Q: The target is a thioesterase domain-containing protein from Lactobacillaceae: MTVAKFLHLNAEILTAELVTVTLPITAQTKQPYGVVHGGINALIAEEAASLGANEALKAAGRLDEVAVGVDIQTHHLASVTQGVLEGRATPIKIGGRIQTWQVTIREMITDTETAFSTVTLTSMSRPK

The starting nanobody, numbered sequentially along its chain, is: QVQLQESGGGLVQAGGSLRLSCAASGTGYIIKVMGWYRQAPGKERELVAGIQTILIGSYADSVKGRFTISRDNAKNTVYLQMNSLKPEDTAVYYCAVNARRRSDPYRTYNYWGQGTQVTVSS

Computed backbone of the complex, before any changes:
């Protein structure tokens, strides 16, 4: 079982220009005080950016490569306790070896922005 | 645009049950998240429960274990089964949806129902 399956991450839009992933807020996503754990924002951001970076590699015909995360910066903006989070990832720069993506995370019905992230990824050869 | 049809509110004694329903319609729209909010007199509107297409519900702590949200994706209809009702559950309950146009992956919209009164007498 992957972390994405365990937390019910779902990619709804998946392209090299835009990725959206959703995550329902449940007990598994909360810290002991009842708000969503801040690390969940970072997890959504890395998943969305990684999916987008791999789409960019595919679009460039680089089918034997995968994107791996190098760095993530997450700015936590608001707390939420229920609902559905959505991360929206868009590219900042798609270079030859380094990609930089930005991700906004928000609760979908209240439109509360919970975080903003930047994610840096590098490409590496897919294992045989 | 998306139109919402709510039903199922009313007056019930404490300890009783009610079932709310809300059907969403809108040609050319994809309904992403459906949910229920409530607003008691003099209070701010609060999220009660939400559910996305993968049918995993999220609940406010005050209703967890008593309320169950469910969704029929084929009919774009959301339900709220409210059991063990308490006087503090008295409020206007609003259906809410987040949707996007099928032709536009970048923009989403929130739509709200007209509200249905739920009154729980002691």
């Amino acid at each position: 079982m992957t972390v994405a399956k365990f937390l019910h991450l779902n990619a709804e839009i998946l392209t090299a220009e835009l990725v959206t992933v959703t995550l329902p807020i449940t007990a598994q996503t909360k810290q002991p005080y009842g708000v969503v754990h801040g690390g969940i924002n970072a997890l959504i951001a890395e998943e969305a950016a990684s999916l987008g970076a791999n789409e960019a590699l595919k679009a460039a015909g680089r089918l034997d490569e995968v994107a791996v995360g190098v760095d993530i910066q997450t700015h936590h903006l608001a707390s939420v306790t229920q609902g559905v989070l959505e991360g929206r990832a868009t590219p900042i720069k798609i270079g030859g070896r380094i990609q930089t993506w930005q991700v906004t995370i928000r609760e979908m019905i209240t439109d509360t922005e919970t975080a903003f992230s930047t994610v840096t990824l590098t490409s590496m050869s897919r294992p045989k | 645009q998306v139109q919402l049809q709510e039903s199922g509110g009313g007056l019930v004694q404490a300890g009783g049950s009610l079932r709310l329903s809300c059907a969403a319609s809108g040609t050319g729209y994809i309904i992403k998240v459906m949910g229920w909010y409530r607003q008691a007199p003099g209070k701010e509107r609060e999220l009660v429960a939400g559910i996305q297409t993968i049918l995993i519900g999220s609940y406010a702590d005050s209703v967890k274990g008593r309320f169950t949200i469910s969704r029929d994706n084929a009919k774009n209809t959301v339900y709220l089964q409210m059991n063990s009702l308490k006087p503090e559950d008295t409020a206007v309950y609003y259906c809410a949806v987040n949707a996007r146009r099928r032709s536009d992956p970048y923009r989403t919209y929130n739509y709200w129902g007209q509200g249905t009164q739920v009154t729980v007498s002691s």

A: All structures and binding effects here are model predictions, and experiments might show something different.

Q: The first mutant has alanine in place of Val33 in CDR1, alanine in place of Ile54 in CDR2 and threonine in place of Arg107 in CDR3. What do these residues touch, and what happens?

A: The starting nanobody has no reliable pose, so their contacts are unknown. The mutant is predicted to bind more tightly and becomes the current lead. Ala33 rests against the target's Met108 and Ile109, while Ala54 and Thr107 only graze its Asn10 and Arg88, respectively. Smaller side chains may let the surfaces approach, but no single substitution can take the credit.

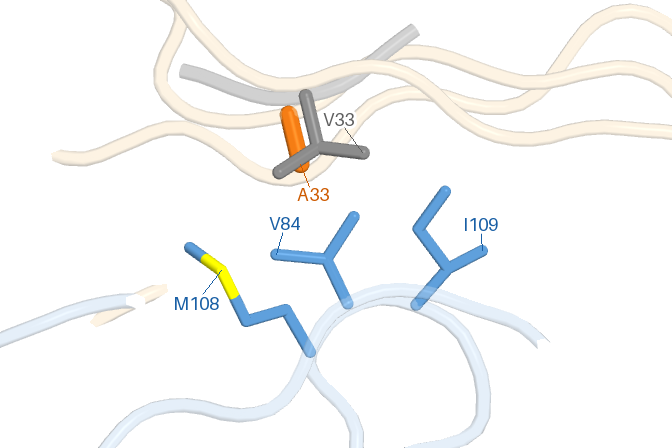
Alanine in place of Val33 near Val84, Met108 and Ile109, with the old side chain gray, the new one orange and target residues blue. Here and below, any dashes link polar atoms that lie close in one sampled model; the text goes by what most predictions agree on, which may be fewer bonds.

Q: In CDR3, Arg100 forms a salt bridge with the target's Glu12 and touches Ile13, Pro105 sits against Ile13 and Leu18 with a backbone hydrogen bond to Arg88, and Asn110 bonds to the Ile109 backbone. What about tyrosine in place of Arg100, glutamine in place of Pro105 and arginine in place of Asn110?

A: Computed binding goes down sharply, and no trustworthy pose remains. A charge, a rigid ring and a short polar side chain disappear together, so the cause could lie with any of them.

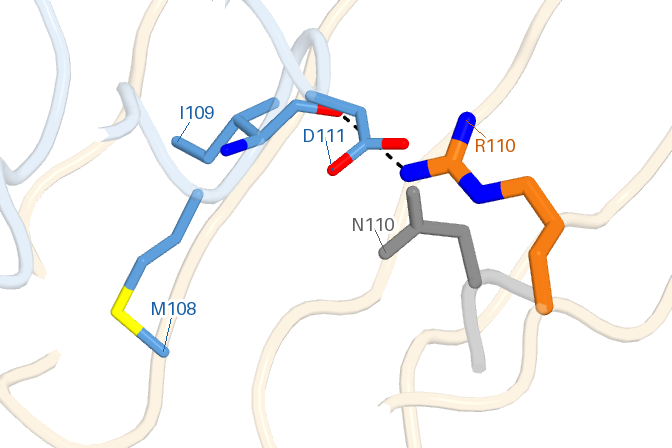
Arginine in place of Asn110, with the target's Met108, Ile109 and Asp111.

Q: Ala54 skims the target's Asn10, Ile56 in CDR2 lies against His8 and Pro24, and Asn98 in CDR3 touches Met108 and hydrogen-bonds to its backbone. How about asparagine in place of Ala54, tryptophan in place of Ile56 and valine in place of Asn98?

A: This mutant ranks far lower and cannot be placed with confidence. Valine's side chain cannot hydrogen-bond and tryptophan may be too bulky, though these effects are not separated.

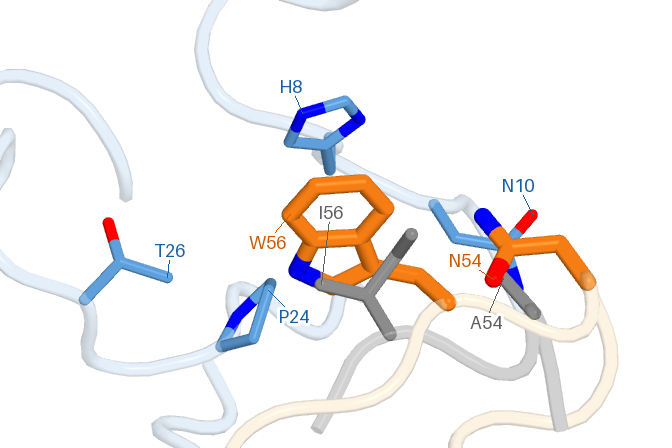
Tryptophan in place of Ile56 and asparagine in place of Ala54, with the target's His8, Asn10 and Pro24.

Q: Tyr106 in CDR3 leans on the target's Leu18 and makes a backbone hydrogen bond to Arg88. What does arginine in place of Tyr106 do?

A: The predicted effect is negative. The backbone bond survives, but the Leu18 contact goes. An aromatic ring probably covers leucine better than a flexible, charged side chain does.

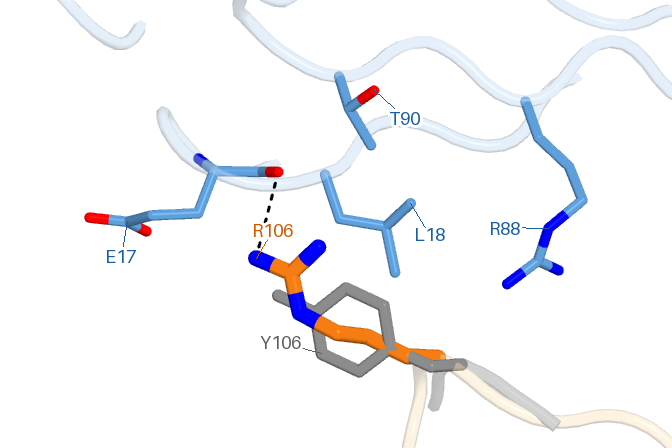
Arginine in place of Tyr106, with the target's Glu17, Leu18 and Arg88.

Q: Ser58 in CDR2 nestles against the target's Ile25 and Gly83, hydrogen-bonding to both backbones. What comes of alanine in place of Ser58?

A: It is predicted to bind much more weakly, with no dependable pose. Alanine lacks only the hydroxyl, which suggests that those hydrogen bonds anchor the interface.

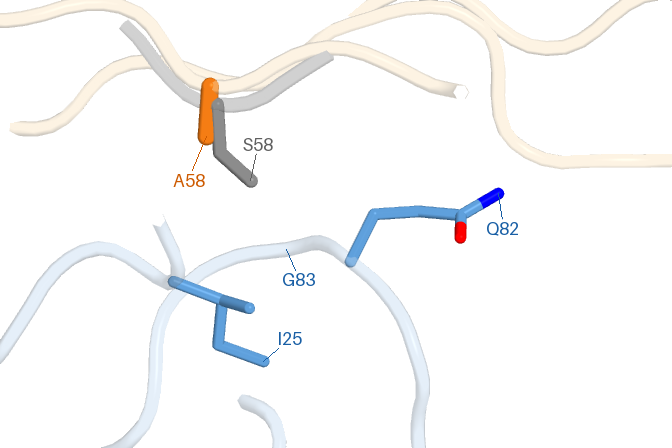
Alanine in place of Ser58, overlaid on the earlier design's pose beside the target's Ile25 and Gly83.

Q: And arginine in place of Ser58, at that same contact with Ile25 and Gly83?

A: Computed binding again goes far down, and the pose is uncertain. Arginine can donate hydrogen bonds, but is probably too long to make them here. The site seems to need both small size and a hydroxyl.

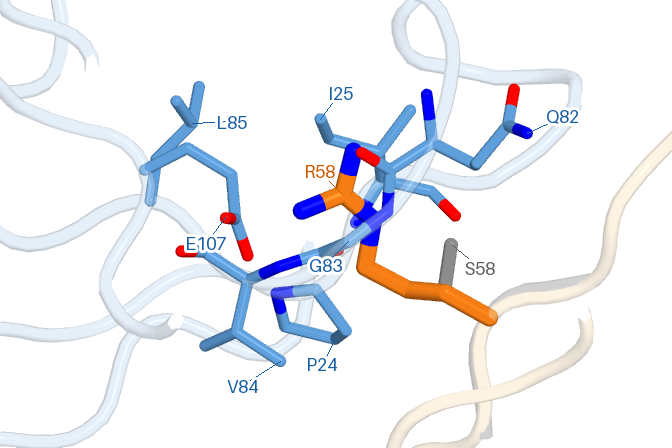
Arginine in place of Ser58, overlaid on the earlier design's pose near the target's Ile25, Gly83 and Glu107.

Q: Lys32 in CDR1 forms salt bridges with the target's Glu12 and Glu86, touches Met108 and lies near the like-charged Arg88. Ala33 meets Met108 and Ile109, and Gly50 in CDR2 brushes Val84. What about tryptophan in place of Lys32, methionine in place of Ala33 and tyrosine in place of Gly50?

A: The predicted effect is strongly negative, leaving no convincing pose. All three add bulk, so crowding is plausible, although the lost salt bridges could also matter.

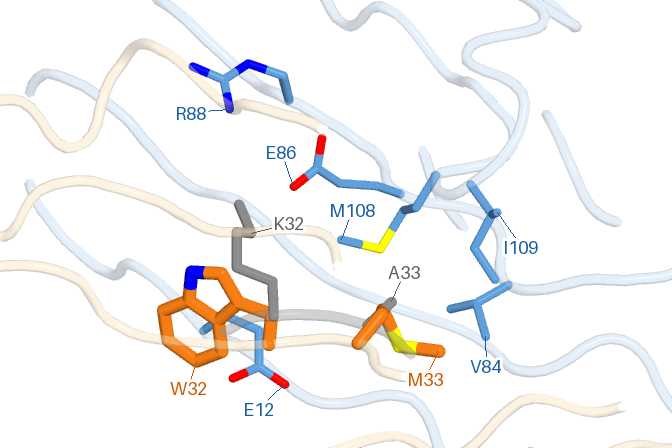
Tryptophan in place of Lys32 and methionine in place of Ala33, with the target's Glu12, Glu86, Met108 and Ile109.

Q: What about just asparagine in place of Lys32, the residue that pairs with those two target glutamates?

A: It ranks higher and becomes the current lead. Asn32 keeps only the Met108 contact, and the binder's Thr53 now hydrogen-bonds to Glu12. The binder's Arg100 loses its salt bridge to Glu12, and its Gln52 loses contact with Val84. Removing repulsion from Arg88 and making room for Thr53 may outweigh the lost charge pairs.

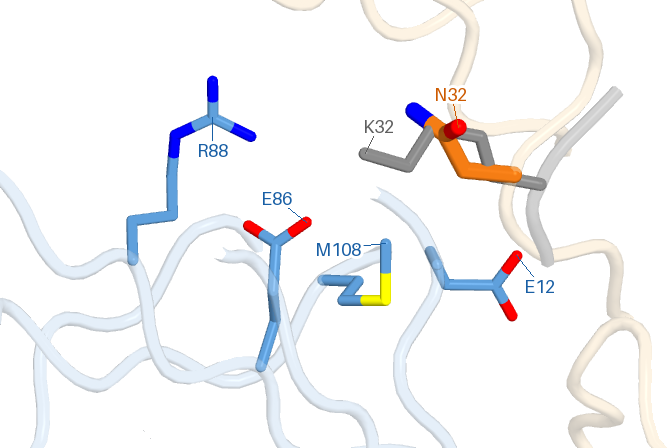
Asparagine in place of Lys32, with the target's Glu12, Glu86, Arg88 and Met108.

Q: In this lead, Tyr106 still touches the target's Leu18 and bonds through its backbone to Arg88. How does arginine in place of Tyr106 fare now?

A: It is predicted to bind more weakly. Arg106 keeps the Arg88 bond and adds one to the Glu17 backbone, while the binder's Gln52 gains one to the target's Leu23 backbone. These apparently do not make up for leaving Leu18.

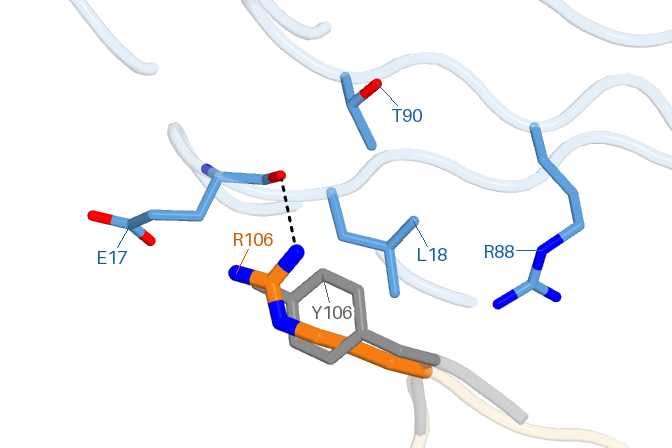
Arginine in place of Tyr106, near the target's Glu17, Leu18 and Arg88.

Q: Ile56 contacts the target's His8 and Pro24, Ser58 bonds to Ile25 and Gly83, and Pro105 meets Leu18 and Arg88. What follows from valine in place of Ile56, glycine in place of Ser58 and glutamine in place of Pro105?

A: The mutant ranks much lower, and its placement is unreliable. Losing the serine hydroxyl could be enough, as the alanine mutant suggests, so this says little about the other two substitutions.

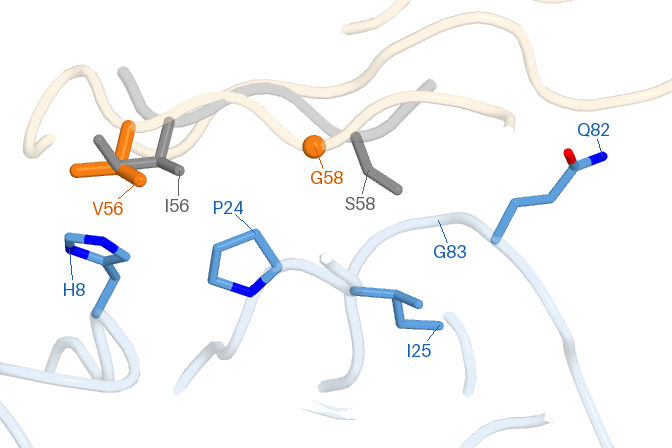
Glycine in place of Ser58 and valine in place of Ile56, with the target's His8, Pro24, Ile25 and Gly83.

Q: Gln52 in CDR2 hydrogen-bonds to the target's Thr22 and the His8 backbone, and presses against Thr22 and Pro24. What happens with proline in place of Gln52?

A: Computed binding goes up greatly, making this the current lead. Pro52 gives up those bonds and fits against Pro24 and Val84. In the framework, Leu47 now reaches the target's Ile109 and Thr110, and Ala60 reaches Gln82. Meanwhile the binder's Tyr37 stops packing against Ile109, and its Thr53 loses a bond to Asn10 and its packing against Glu12. The compact, nonpolar ring probably suits this hydrophobic patch and may stiffen the loop so that the framework settles closer.

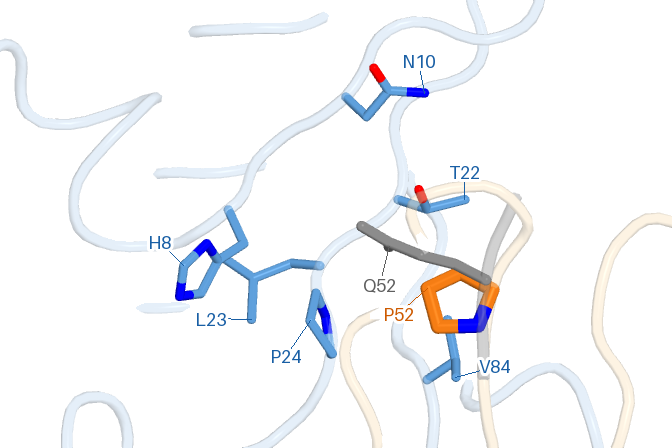
Proline in place of Gln52, with the target's His8, Thr22, Pro24 and Val84.

Q: Asn32 touches only the target's Met108. What does tyrosine in place of Asn32 do?

A: The predicted effect is negative, and large. Tyr32 contacts Glu12 as well as Met108, and the binder's Tyr37 regains Ile109. However, its Asn98 loses the bond to the Met108 backbone and its Ala60 leaves Gln82. The big ring may push the binder off more valuable contacts.

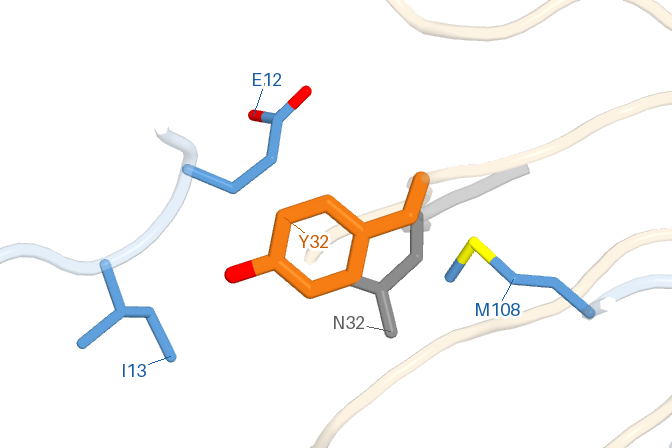
Tyrosine in place of Asn32, with the target's Glu12, Ile13 and Met108.

Q: Gly35 in CDR1 grazes the target's Ile109, Gly50 grazes Val84 and Ile109, and Arg100 rests on Ile13. What about lysine in place of Gly35, asparagine in place of Gly50 and serine in place of Arg100?

A: This is predicted to bind far more weakly, without a credible pose. The glycine positions may have no room for side chains, but shortening Arg100 could equally be responsible.

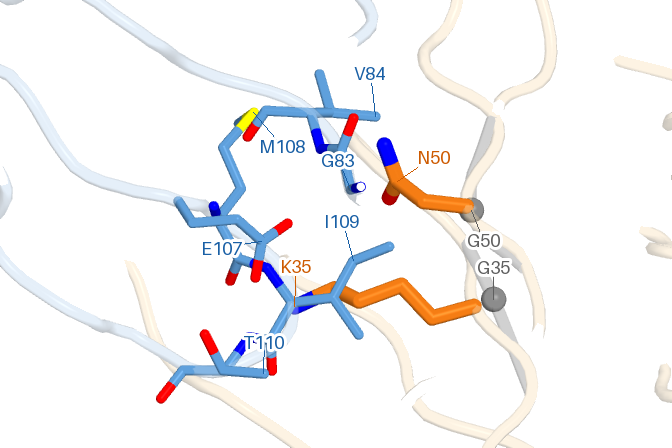
Asparagine in place of Gly50 and lysine in place of Gly35, overlaid on the earlier design's pose near the target's Val84, Met108 and Ile109.

Q: Tyr59 in CDR2 makes only glancing contact with the target's Lys30 and Gln82. How does threonine in place of Tyr59 do?

A: Computed binding is essentially unchanged, so the lead keeps tyrosine. Thr59 just brushes Gln82, and the ring seems to contribute little.

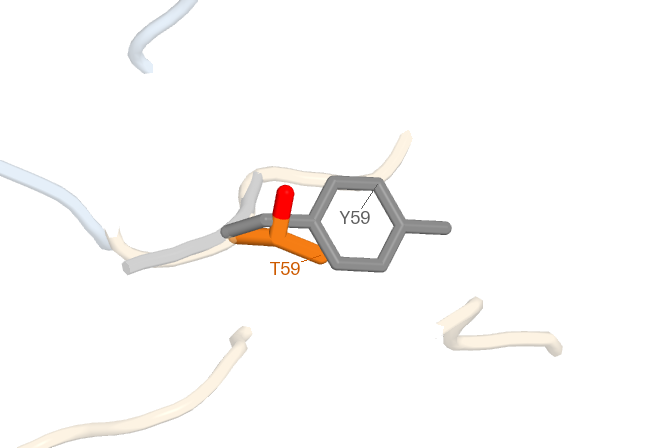
Threonine in place of Tyr59, with no target residue close enough to be drawn.

Q: Ala54 skims the target's Asn10, Arg101 in CDR3 has no lasting contact, and Tyr106 lies on Leu18. What about valine in place of Ala54, serine in place of Arg101 and tryptophan in place of Tyr106?

A: It ranks lower. Val54 sits against Asn10, Ser101 makes no lasting contact either, and Trp106 touches Glu17 and Leu18 with a backbone bond to Arg88. The binder's Pro105 loses Leu18, perhaps displaced by the larger ring, though no one substitution can be blamed.

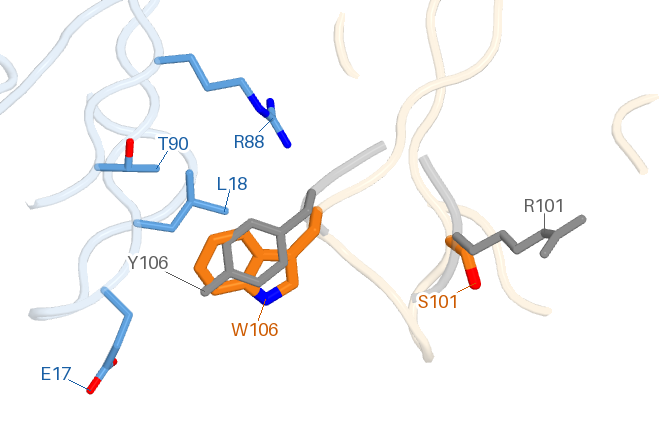
Tryptophan in place of Tyr106 and serine in place of Arg101, with the target's Glu17, Leu18 and Arg88.

Q: Arg100 rests on the target's Ile13. What does serine in place of Arg100 do by itself?

A: Computed binding goes down steeply, and no reliable pose emerges. Serine is probably too short to cover Ile13, though that contact hardly explains so large an effect. This substitution could also account for the earlier result with the two glycines.

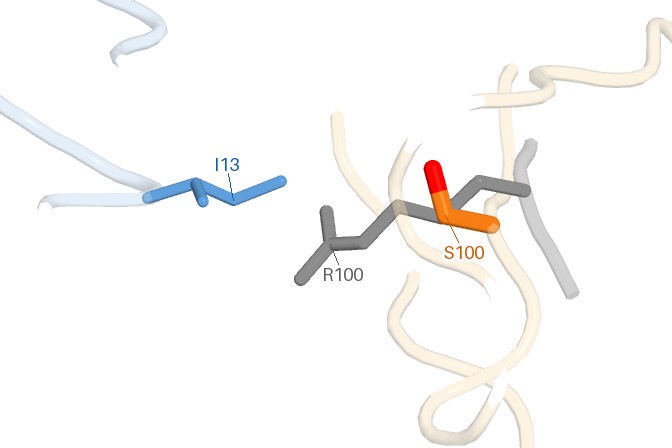
Serine in place of Arg100, beside the target's Ile13.

Q: Which design comes out best?

A: The current lead, which carries Asn32, Ala33, Pro52, Ala54 and Thr107. It ranks far higher than the start and has a confidently predicted interface. Its sequence is: QVQLQESGGGLVQAGGSLRLSCAASGTGYIINAMGWYRQAPGKERELVAGIPTALIGSYADSVKGRFTISRDNAKNTVYLQMNSLKPEDTAVYYCAVNARRRSDPYTTYNYWGQGTQVTVSS

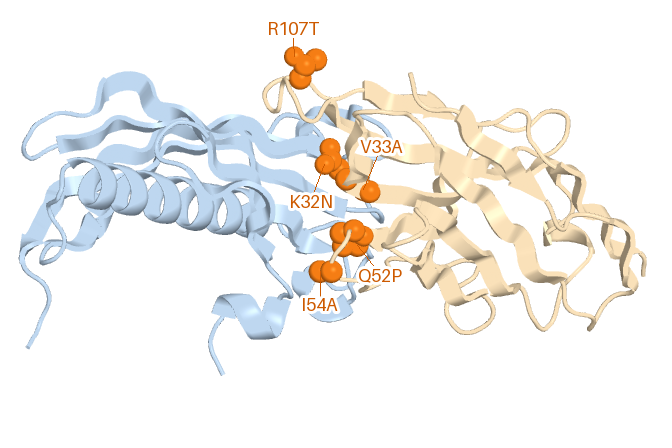
The final complex, with the target pale blue, the binder pale orange and side chains that differ from the start as orange spheres.

Q: What does this target want from a binder?

A: The predictions favor a small hydroxyl at binder position 58 for the target's Ile25 and Gly83 backbones, and proline at 52 against Pro24 and Val84. They also favor arginine at 100 over Ile13, tyrosine at 106 on Leu18, and a modest, neutral side chain at 32 beside Met108.

Other contacts are not tested singly. The binder's Ala33 and Leu47 give nonpolar cover to the target's Met108 and Ile109, whose backbones take hydrogen bonds from Tyr37, Asn98 and Asn110. The binder's Ile56 meets the target's His8 and Pro24, Pro105 meets Leu18, Thr53 bonds to Glu12, and Asp61 pairs with Lys30.

The predictions argue against removing or enlarging the side chain at 58, shortening it at 100, putting arginine at 106 or adding bulk at 32. Extra salt bridges and hydrogen bonds do not guarantee tighter predicted binding here, where close fit appears to count for more.